Changes to an antibody Fv against a DUF982 domain-containing protein from Mesorhizobium

The target is a DUF982 domain-containing protein from Mesorhizobium, and the binder is an antibody Fv made of a VH and a VL chain, each numbered sequentially from its first residue.

Target sequence: MTLVRPADGVSPGATRDGGAAMDEAWFSRPVPVANGISGEINNVLNANQAIDLLTKHWRGAGSQKHKTALRACRQAMNGGIAADLARDALIDAAREAHMLVE

Starting binder sequence: VH: EVQLVESGGGLVQPGGSLRLSCAASGFSISLVAIHWVRQAPGKGLEWVARISTNSGRTNYADSVKGRFTISADTSKNTAYLQMNSLRAEDTAVYYCARFNLDDSFTPAYYWGQGTLVTVSS VL: DIQMTQSPSSLSASVGDRVTITCRASQDIYDFLAWYQQKPGKAPKLLIYSADNLESGVPSRFSGSGSGTDFTLTISSLQPEDFATYYCQQDFSPLSTFGQGTKVEIK

Predicted starting complex, target first:
């Protein structure tokens, strides 16, 4: 499973969404997050991977910290915030959700 | 205080060129993406282009691809829109803008006052 | 591309009326929607961010609601200074797109 990194045939610098290339917004350090279903630890490397987790496998979705993390990660891919600030928001949301591996 | 000031607009013949400038103050353009949005007379807002100076990535609306080039000079804290092969339908007020979050994760969206480009014979 | 469709394209209303403007996205944009007010000769002014958050300094008669694909801007009691054109903007995609605009005219 490659939640941490795209498959070899996909450029790490681009994600296709609506026909536009997007920044992946790579974090300076991974965020280790435990999957709420399997307990599997996934090292989240970039905002794109974070969005996938925040939308599909989040415990307690809809909290303010969850929404903030989703917005920050989306904005990081759009160039509206630094990736590591989005990383900070993800950590805060993951801690609240008891998904952060400390 | 955050400000964006456009310049370089004017009257130009079809097929001509212009370079618009967006001078930023109160923040570094190296930290955010800069966008150009235009508005033809009596019409709505149309997104044109963006540049993320951090990654160097650019994106363009289909209507301007191949004709317009967005760039930035971080030493002058200024973004540029080079417009070539201009057409009558490019006549508009051109705004530069930033659509970013502040350190508290709140939108901090700013627009310039715009510069008019008129393309006519 | 994410298409944003506003309705109505224009409306006329009296001072004190409740005004409702809708915006529909061609795909799920969660709550990544902003509302702007624009007066002639001026740059757009941000009113609402994240679908339902009021920008600082904006009067409380303005409110936003919705998520996913359907969004609404409401002016609870229209004032003379609210004569303007209103736009929605999705900020989900780097190709940020705008609705066509709704012109609000005071009777």
């Amino acid at each position: 499973m490659t939640l941490v990194r795209p498959a070899d045939g996909v450029s790490p610098g681009a994600t296709r969404d609506g026909g536009a290339a997007m920044d992946e917004a790579w974090f300076s350090r991974p965020v280790p997050v435990a999957n709420g279903i399997s307990g599997e630890i996934n090292n989240v490397l970039n905002a794109n991977q974070a969005i996938d987790l925040l939308t599909k496998h989040w415990r307690g979705a809809g909290s303010q910290k969850h929404k903030t993390a989703l917005r920050a990660c989306r904005q990081a891919m759009n160039g509206g915030i630094a990736a590591d600030l989005a990383r900070d928001a993800l950590i805060d949301a993951a801690r609240e959700a008891h998904m952060l591996v400390e | 205080e955050v400000q964006l000031v456009e310049s370089g607009g004017g009257l130009v013949q079809p097929g001509g060129s212009l370079r618009l400038s967006c001078a930023a103050s109160g923040f570094s353009i190296s930290l955010v993406a800069i966008h150009w949005v235009r508005q033809a007379p009596g019409k709505g807002l149309e997104w044109v282009a963006r540049i993320s100076t951090n990654s160097g990535r650019t994106n363009y609306a289909d209507s301007v691809k191949g004709r317009f080039t967005i760039s930035a000079d971080t030493s002058k804290n200024t973004a540029y829109l080079q417009m070539n092969s201009l057409r009558a339908e490019d006549t508009a007020v051109y705004y530069c803008a930033r659509f970013n979050l502040d350190d508290s994760f709140t939108p901090a969206y700013y627009w310039g006052q715009g510069t008019l480009v008129t393309v006519s014979s | 591309d994410i298409q944003m469709t506003q309705s109505p394209s224009s409306l006329s209303a009296s001072v004190g009326d409740r005004v409702t403007i809708t915006c529909r996205a061609s795909q799920d944009i969660y709550d990544f929607l902003a509302w702007y007010q624009q007066k002639p000769g001026k740059a757009p002014k941000l009113l609402i961010y994240s679908a339902d958050n009021l920008e600082s300094g904006v009067p409380s008669r303005f409110s936003g609601s919705g998520s996913g694909t359907d969004f609404t801007l409401t002016i609870s009691s229209l004032q003379p200074e609210d004569f303007a054109t209103y736009y929605c903007q999705q900020d989900f995609s780097p190709l940020s797109t705008f609705g066509q605009g709704t012109k609000v005219e005071i009777k």

The structures here are computed models, and every effect on binding described below comes from a calculated interface score, not from an experiment.

The first candidate carried VH F105->N, in CDR-H3, and VL F32->E, in CDR-L1. By the model it was more likely to bind than the start, and it became the working design. VH F105 had rested on the target's T68, A72, I81, L85 and A89; N105 kept only A89 and added a hydrogen bond to D92. VL F32 had lain against L70, R71 and R74, whereas E32 touched R71 and formed a salt bridge with R74. The pose also shifted, giving VH L31 a backbone-to-backbone hydrogen bond with A82. An acidic side chain plausibly suits the target's arginines, but the two changes came together, so neither can be credited alone.

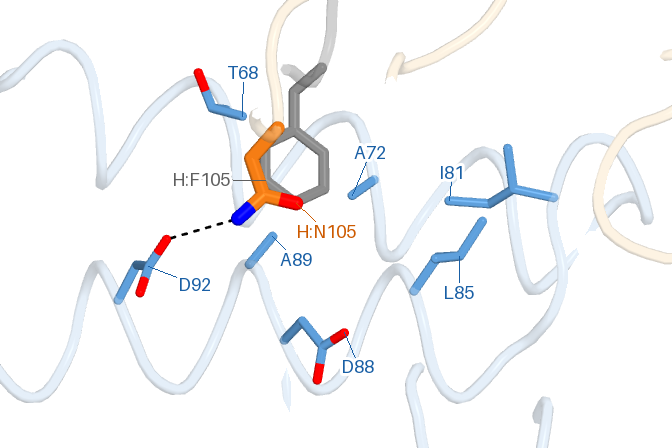
VH F105->N near the target's T68, A72, I81, L85, A89 and D92, with the old side chain in gray, the new one in orange and the target in blue. The close-ups each come from a single predicted structure, whose polar contacts are dashed; the text follows the consensus of the predictions, so the two can differ.

Next came VH L31->P, in CDR-H1, with VH R50->V, in CDR-H2. The calculation strongly disfavored the pair, and the working design stayed as it was. L31 had paired backbone to backbone with A82 on the target; P31 only rested against that residue. The R50 side chain had reached the backbone of N78 with a hydrogen bond, and V50 made no lasting contact. The pose moved, and VH N54 lost its hydrogen bond to the backbone of G79. Part of the loss may be that valine's side chain cannot hydrogen-bond as arginine's does.

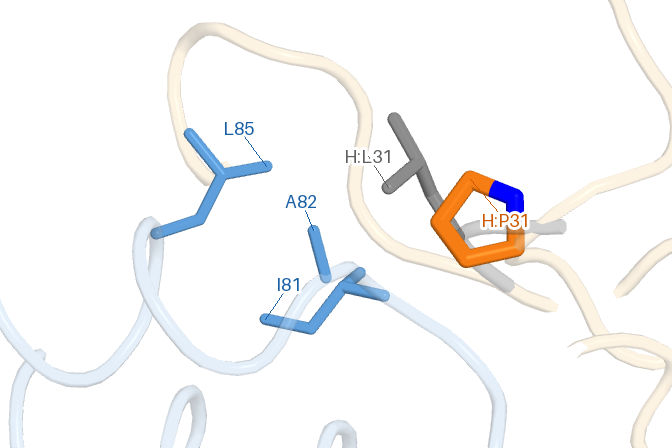
VH L31->P beside the target's I81, A82 and L85.

The following candidate changed two CDR-H3 residues, VH N105->R and VH Y109->G. Predicted affinity was higher, so both changes were carried forward. The direct contacts don't explain why: R105 gave up N105's contacts with A89 and D92 and found no steady replacement, and position 109 touched nothing on the target before or after. Differences appeared elsewhere. VL D31 formed a salt bridge with R74 and VH R50 settled against G79, while VH N100 lost a hydrogen bond to the backbone of G80.

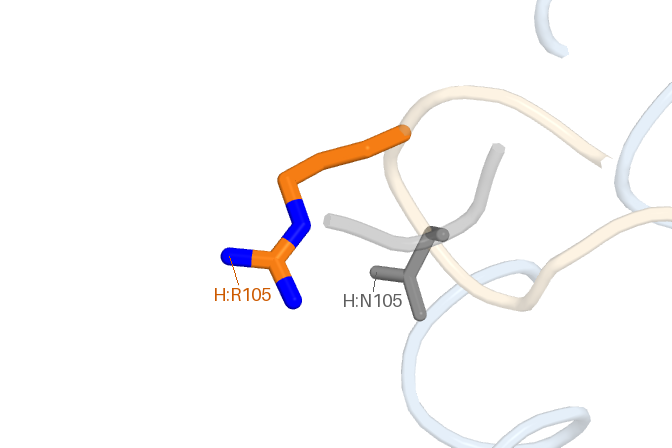
VH N105->R, with the old binder laid onto the new pose and no target residue close enough to be drawn.

VH R50->L was then tried with VH F99->A, which sits at the start of CDR-H3. This candidate was far less likely to bind, by the model, and was set aside. R50 had held the backbone of N78 through a hydrogen bond and rested on G79; L50 merely grazed both. Residue 99 had no steady target contact in either form. As the pose shifted, VL D31 lost its salt bridge with R74 and VL E32 its hydrogen bond to Q75. Leucine is similar in reach to part of arginine but lacks its polar end, which probably matters here.

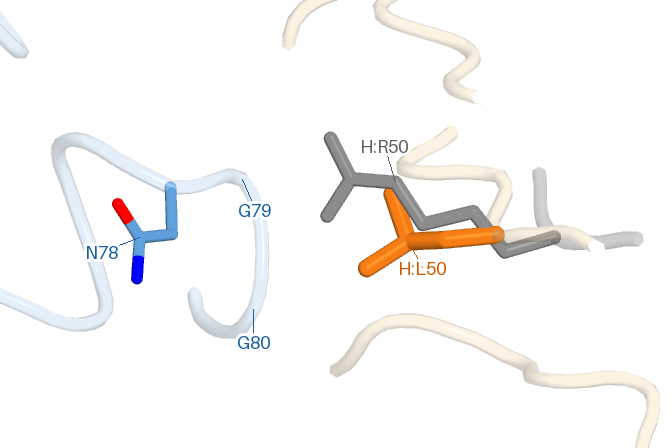
VH R50->L near the target's N78, G79 and G80.

Two CDR-L3 changes, VL D91->I and VL P94->K, made up the next candidate. It was disfavored by the calculation, and the working design was kept. The backbone of residue 91 had hydrogen-bonded to Q75 and N78, and with isoleucine only the N78 bond remained. P94 had rested on A20, M22 and N78; K94 kept N78 alone. The pose shifted too, and VH R57 lost its hydrogen bond to the backbone of A21. A charged lysine is probably a poorer neighbor for apolar A20 and M22 than proline.

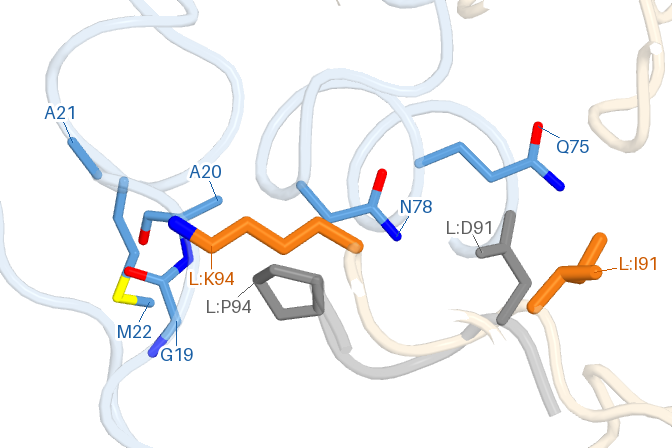
VL D91->I and P94->K near the target's A20, M22, Q75 and N78.

VH R57->M and VH N59->L, both in CDR-H2, followed. Predicted affinity was much lower, and neither change was kept. The R57 side chain had hydrogen-bonded to the backbone of A21, while M57 held nothing steadily. N59 had no steady contact at this stage, and L59 only brushed D17. The pose shifted, and the salt bridge between VL D31 and R74 was lost. Methionine is a poor stand-in for arginine's hydrogen bonding, which may account for some of the drop.

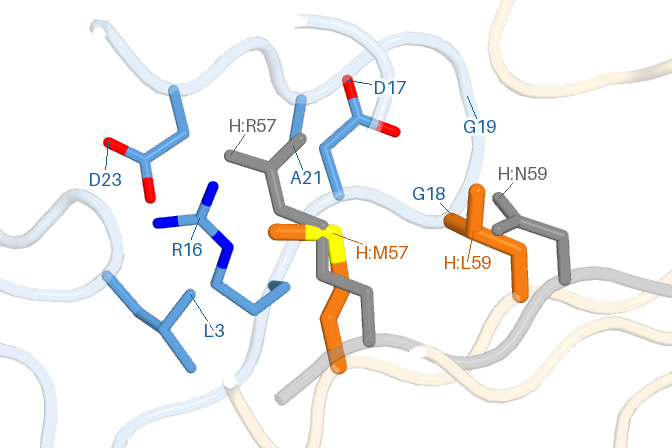
VH R57->M and N59->L near the target's D17, G19, A21 and D23.

Another candidate paired VH V32->Y, in CDR-H1, with VL F92->Y, in CDR-L3. The model rated it more likely to bind, and it became the working design. V32 had only skimmed G80 and I81, whereas Y32 lay firmly against I81 and L85. On the light chain, residue 92 kept its backbone hydrogen bond to N78, and the new tyrosine also touched M22. VH R50 moved off G79. The larger aromatic ring at VH 32 probably covers more of the target's apolar surface, though the pair was not separated.

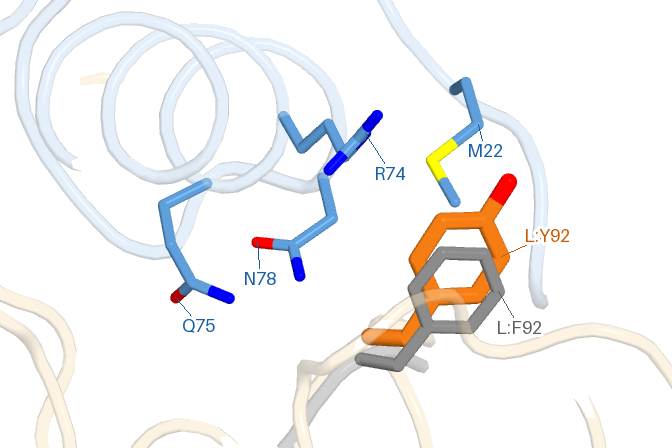
VL F92->Y near the target's M22, R74, Q75 and N78.

VH L101->F and VH D103->S, both in CDR-H3, were tried on that design. Predicted binding was essentially unchanged, so the working design stood. L101 had rested on T68; F101 turned to A72 and I81 instead. D103 had no steady contact, and S103 just grazed T68. Since leucine and phenylalanine are both hydrophobic, the swap may simply be tolerated.

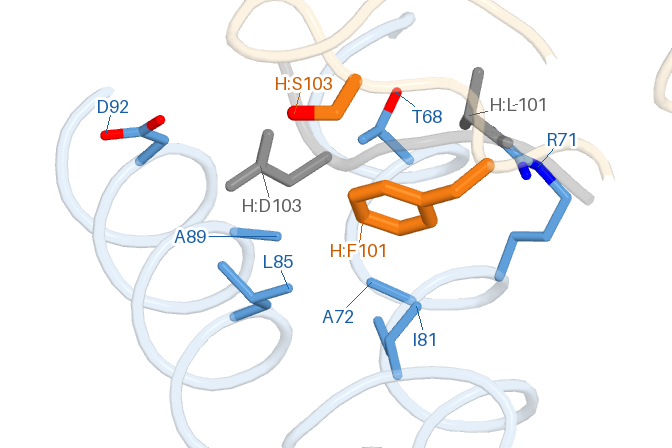
VH L101->F and D103->S near the target's T68, A72 and I81.

VH L101->F returned, this time with VH N54->P in CDR-H2. Again the calculation saw no real difference, and nothing was carried forward. The N54 side chain had hydrogen-bonded to the backbone of G79 and touched A82; P54 lost that bond but rested on I81 and A82. F101 spread over R71, A72, Q75 and I81, while VL Y92 lost its contact with M22. The added apolar contact may have offset the lost hydrogen bond.

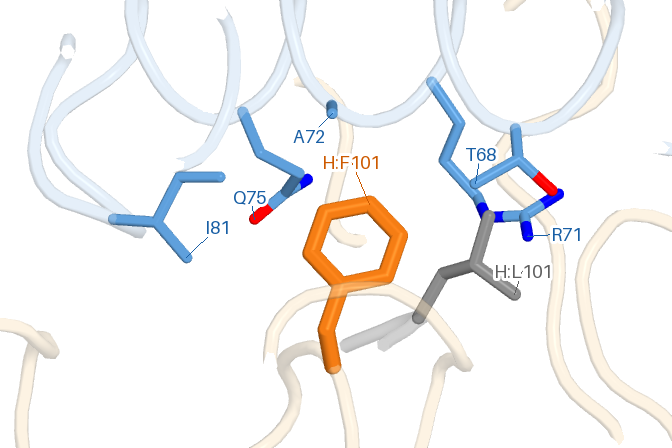
VH L101->F near the target's T68, R71, A72, Q75 and I81.

The same VH L101->F was next combined with VH R105->N, also in CDR-H3. The score barely distinguished this candidate from the working design, which was retained. Here F101 left T68 and only skimmed Q75. Neither R105 nor N105 made a steady contact with the target, which fits the idea that this position has little direct influence in the current pose.

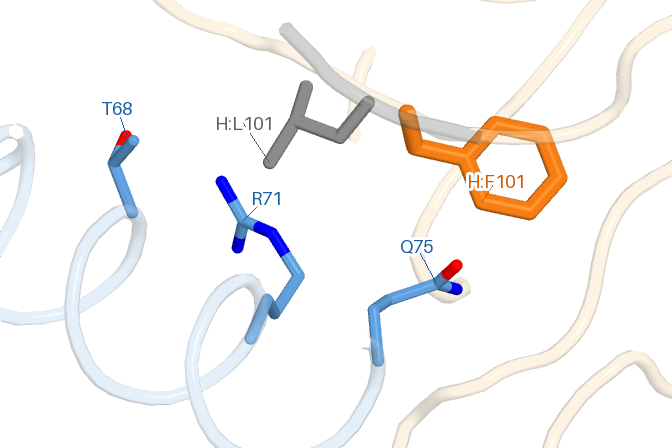
VH L101->F near the target's T68, R71 and Q75.

VH Y32->G, in CDR-H1, was joined by VL S50->I, in CDR-L2. By the model this candidate was far less likely to bind, and the working design did not change. Y32 had lain against I81 and L85; G32 just grazed G80, I81 and A82. VL S50 had brushed R71, and I50 rested on it more fully. The pose shifted as well. Glycine has no side chain with which to cover the apolar I81 and L85, a likely part of the loss.

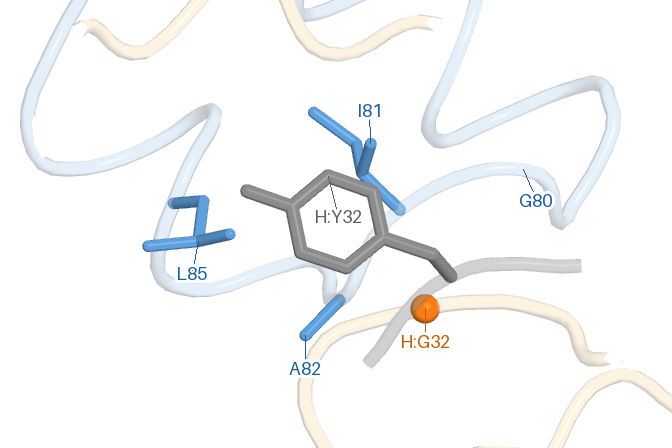
VH Y32->G near the target's G80, I81, A82 and L85.

VH N59->S, in CDR-H2, and VH N100->L, in CDR-H3, came together in the next candidate. The calculation disfavored it, and both were dropped. S59 kept N59's hydrogen bond to the backbone of G19 and rested on that glycine. N100 had hydrogen-bonded to Q75 and lain against G80 and I81; L100 had no steady contact. The contacts therefore point toward position 100, where leucine's side chain cannot form the hydrogen bond to Q75, but the pair was not tested apart.

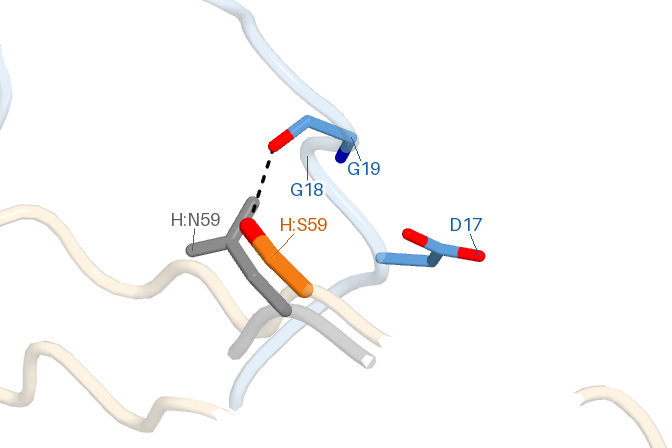
VH N59->S near the target's D17, G18 and G19.

VH D102->T, in CDR-H3, was paired with VL P94->W, in CDR-L3. Predicted affinity was about the same, and the working design stayed. T102 skimmed T68 just as D102 had. P94 had rested on A20, M22 and N78, while W94 only grazed N78. VH N59 also lost its hydrogen bond to G19, although VH N100 gained one to the backbone of G80. These contacts would suggest a loss, so they don't explain the unchanged result.

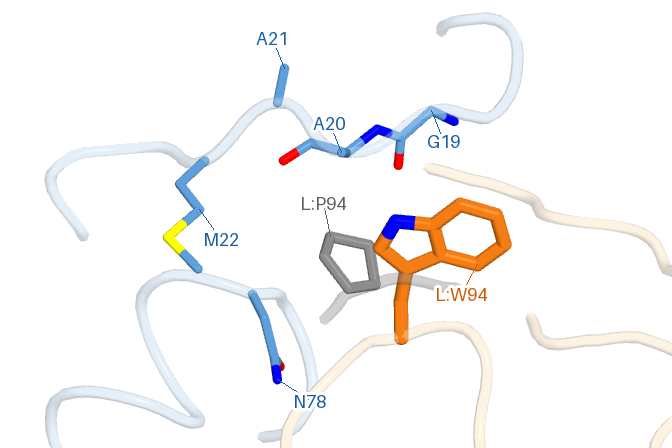
VL P94->W near the target's A20, A21, M22 and N78.

The next pair was VH A33->L, in CDR-H1, and VH D103->F, in CDR-H3. It was strongly disfavored by the calculation and was not adopted. L33 still touched G80 but lost A33's backbone-to-backbone hydrogen bond with it. F103 gained contacts with T68, A72, Q75 and I81, plus a backbone hydrogen bond to R71. Yet the pose shifted, VH L31 lost its bond with A82, and VH Y32 came away from I81 and L85. The extra bulk of leucine at position 33 may have disturbed this close approach.

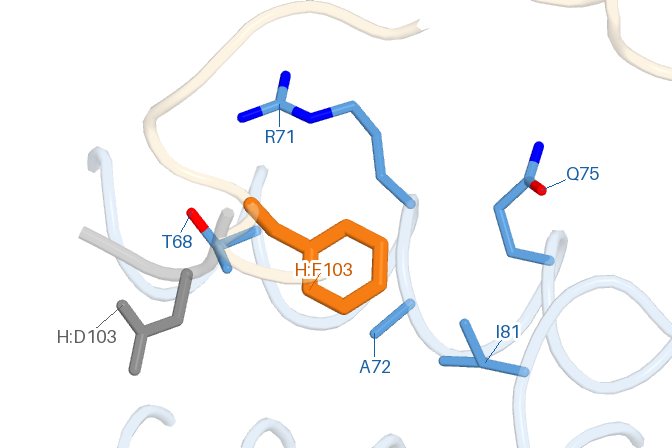
VH D103->F near the target's T68, R71, A72, Q75 and I81, with the old binder laid onto the new pose.

VH Y32->V was combined with VL E32->F, in CDR-H1 and CDR-L1. The model judged the candidate less likely to bind, and the working design was kept. V32 only skimmed G80 and I81, without Y32's contact with L85. VL E32 had formed a salt bridge with R71 and a hydrogen bond to Q75; F32 rested on R71, R74 and Q75 but made neither. An uncharged ring cannot replace the glutamate's salt bridge, which probably contributed.

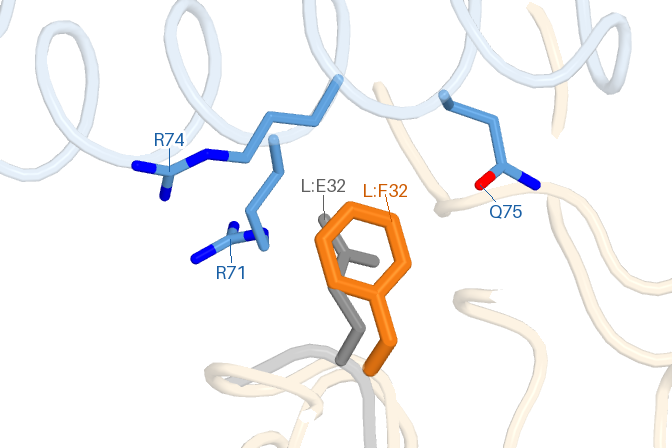
VL E32->F near the target's R71, R74 and Q75.

The best design overall was therefore the one that introduced VH Y32 and VL Y92. It differs from the start by VH V32->Y, F105->R and Y109->G, and by VL F32->E and F92->Y, and it is predicted to be far more likely to bind than the start.

Final binder sequence: VH: EVQLVESGGGLVQPGGSLRLSCAASGFSISLYAIHWVRQAPGKGLEWVARISTNSGRTNYADSVKGRFTISADTSKNTAYLQMNSLRAEDTAVYYCARFNLDDSRTPAGYWGQGTLVTVSS VL: DIQMTQSPSSLSASVGDRVTITCRASQDIYDELAWYQQKPGKAPKLLIYSADNLESGVPSRFSGSGSGTDFTLTISSLQPEDFATYYCQQDYSPLSTFGQGTKVEIK

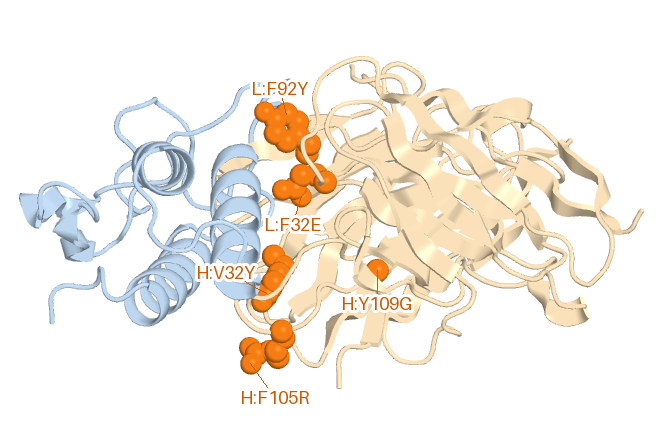
The whole final complex, with the target in pale blue, the binder in pale orange and the side chains that differ from the start as orange spheres.

What this target wants, as far as the predictions go, is a binder that matches two kinds of surface. Around the target's R71, R74 and Q75, they favor an acidic residue at VL 32: glutamate did better than phenylalanine both times, though always alongside another change. Around I81 and L85, they favor a large aromatic at VH 32, where tyrosine outdid valine twice and glycine once, again never in isolation.

The target's loops are met largely through backbone hydrogen bonds. The predictions favor arginine at VH 50, since both valine and leucine came with large losses, and polar side chains at VH 57 and VH 100. Serine at VH 59 kept the contact with G19, so the size of that side chain may matter less. A small residue at VH 33 and a non-proline at VH 31 look prudent, each on the strength of a single paired trial.

Other positions seem more forgiving. VH 101 accepted leucine or phenylalanine in every pairing, and VH 105 made no steady contact in the final design. At VL 94, tryptophan was tolerated, while lysine appeared only in a weaker pair. The main things to avoid are greasy replacements for the polar residues that reach the loop backbones, loss of the ring at VH 32, and added bulk at VH 33. New contacts alone are no guarantee: VH F103 gained many, in a candidate whose predicted binding fell sharply.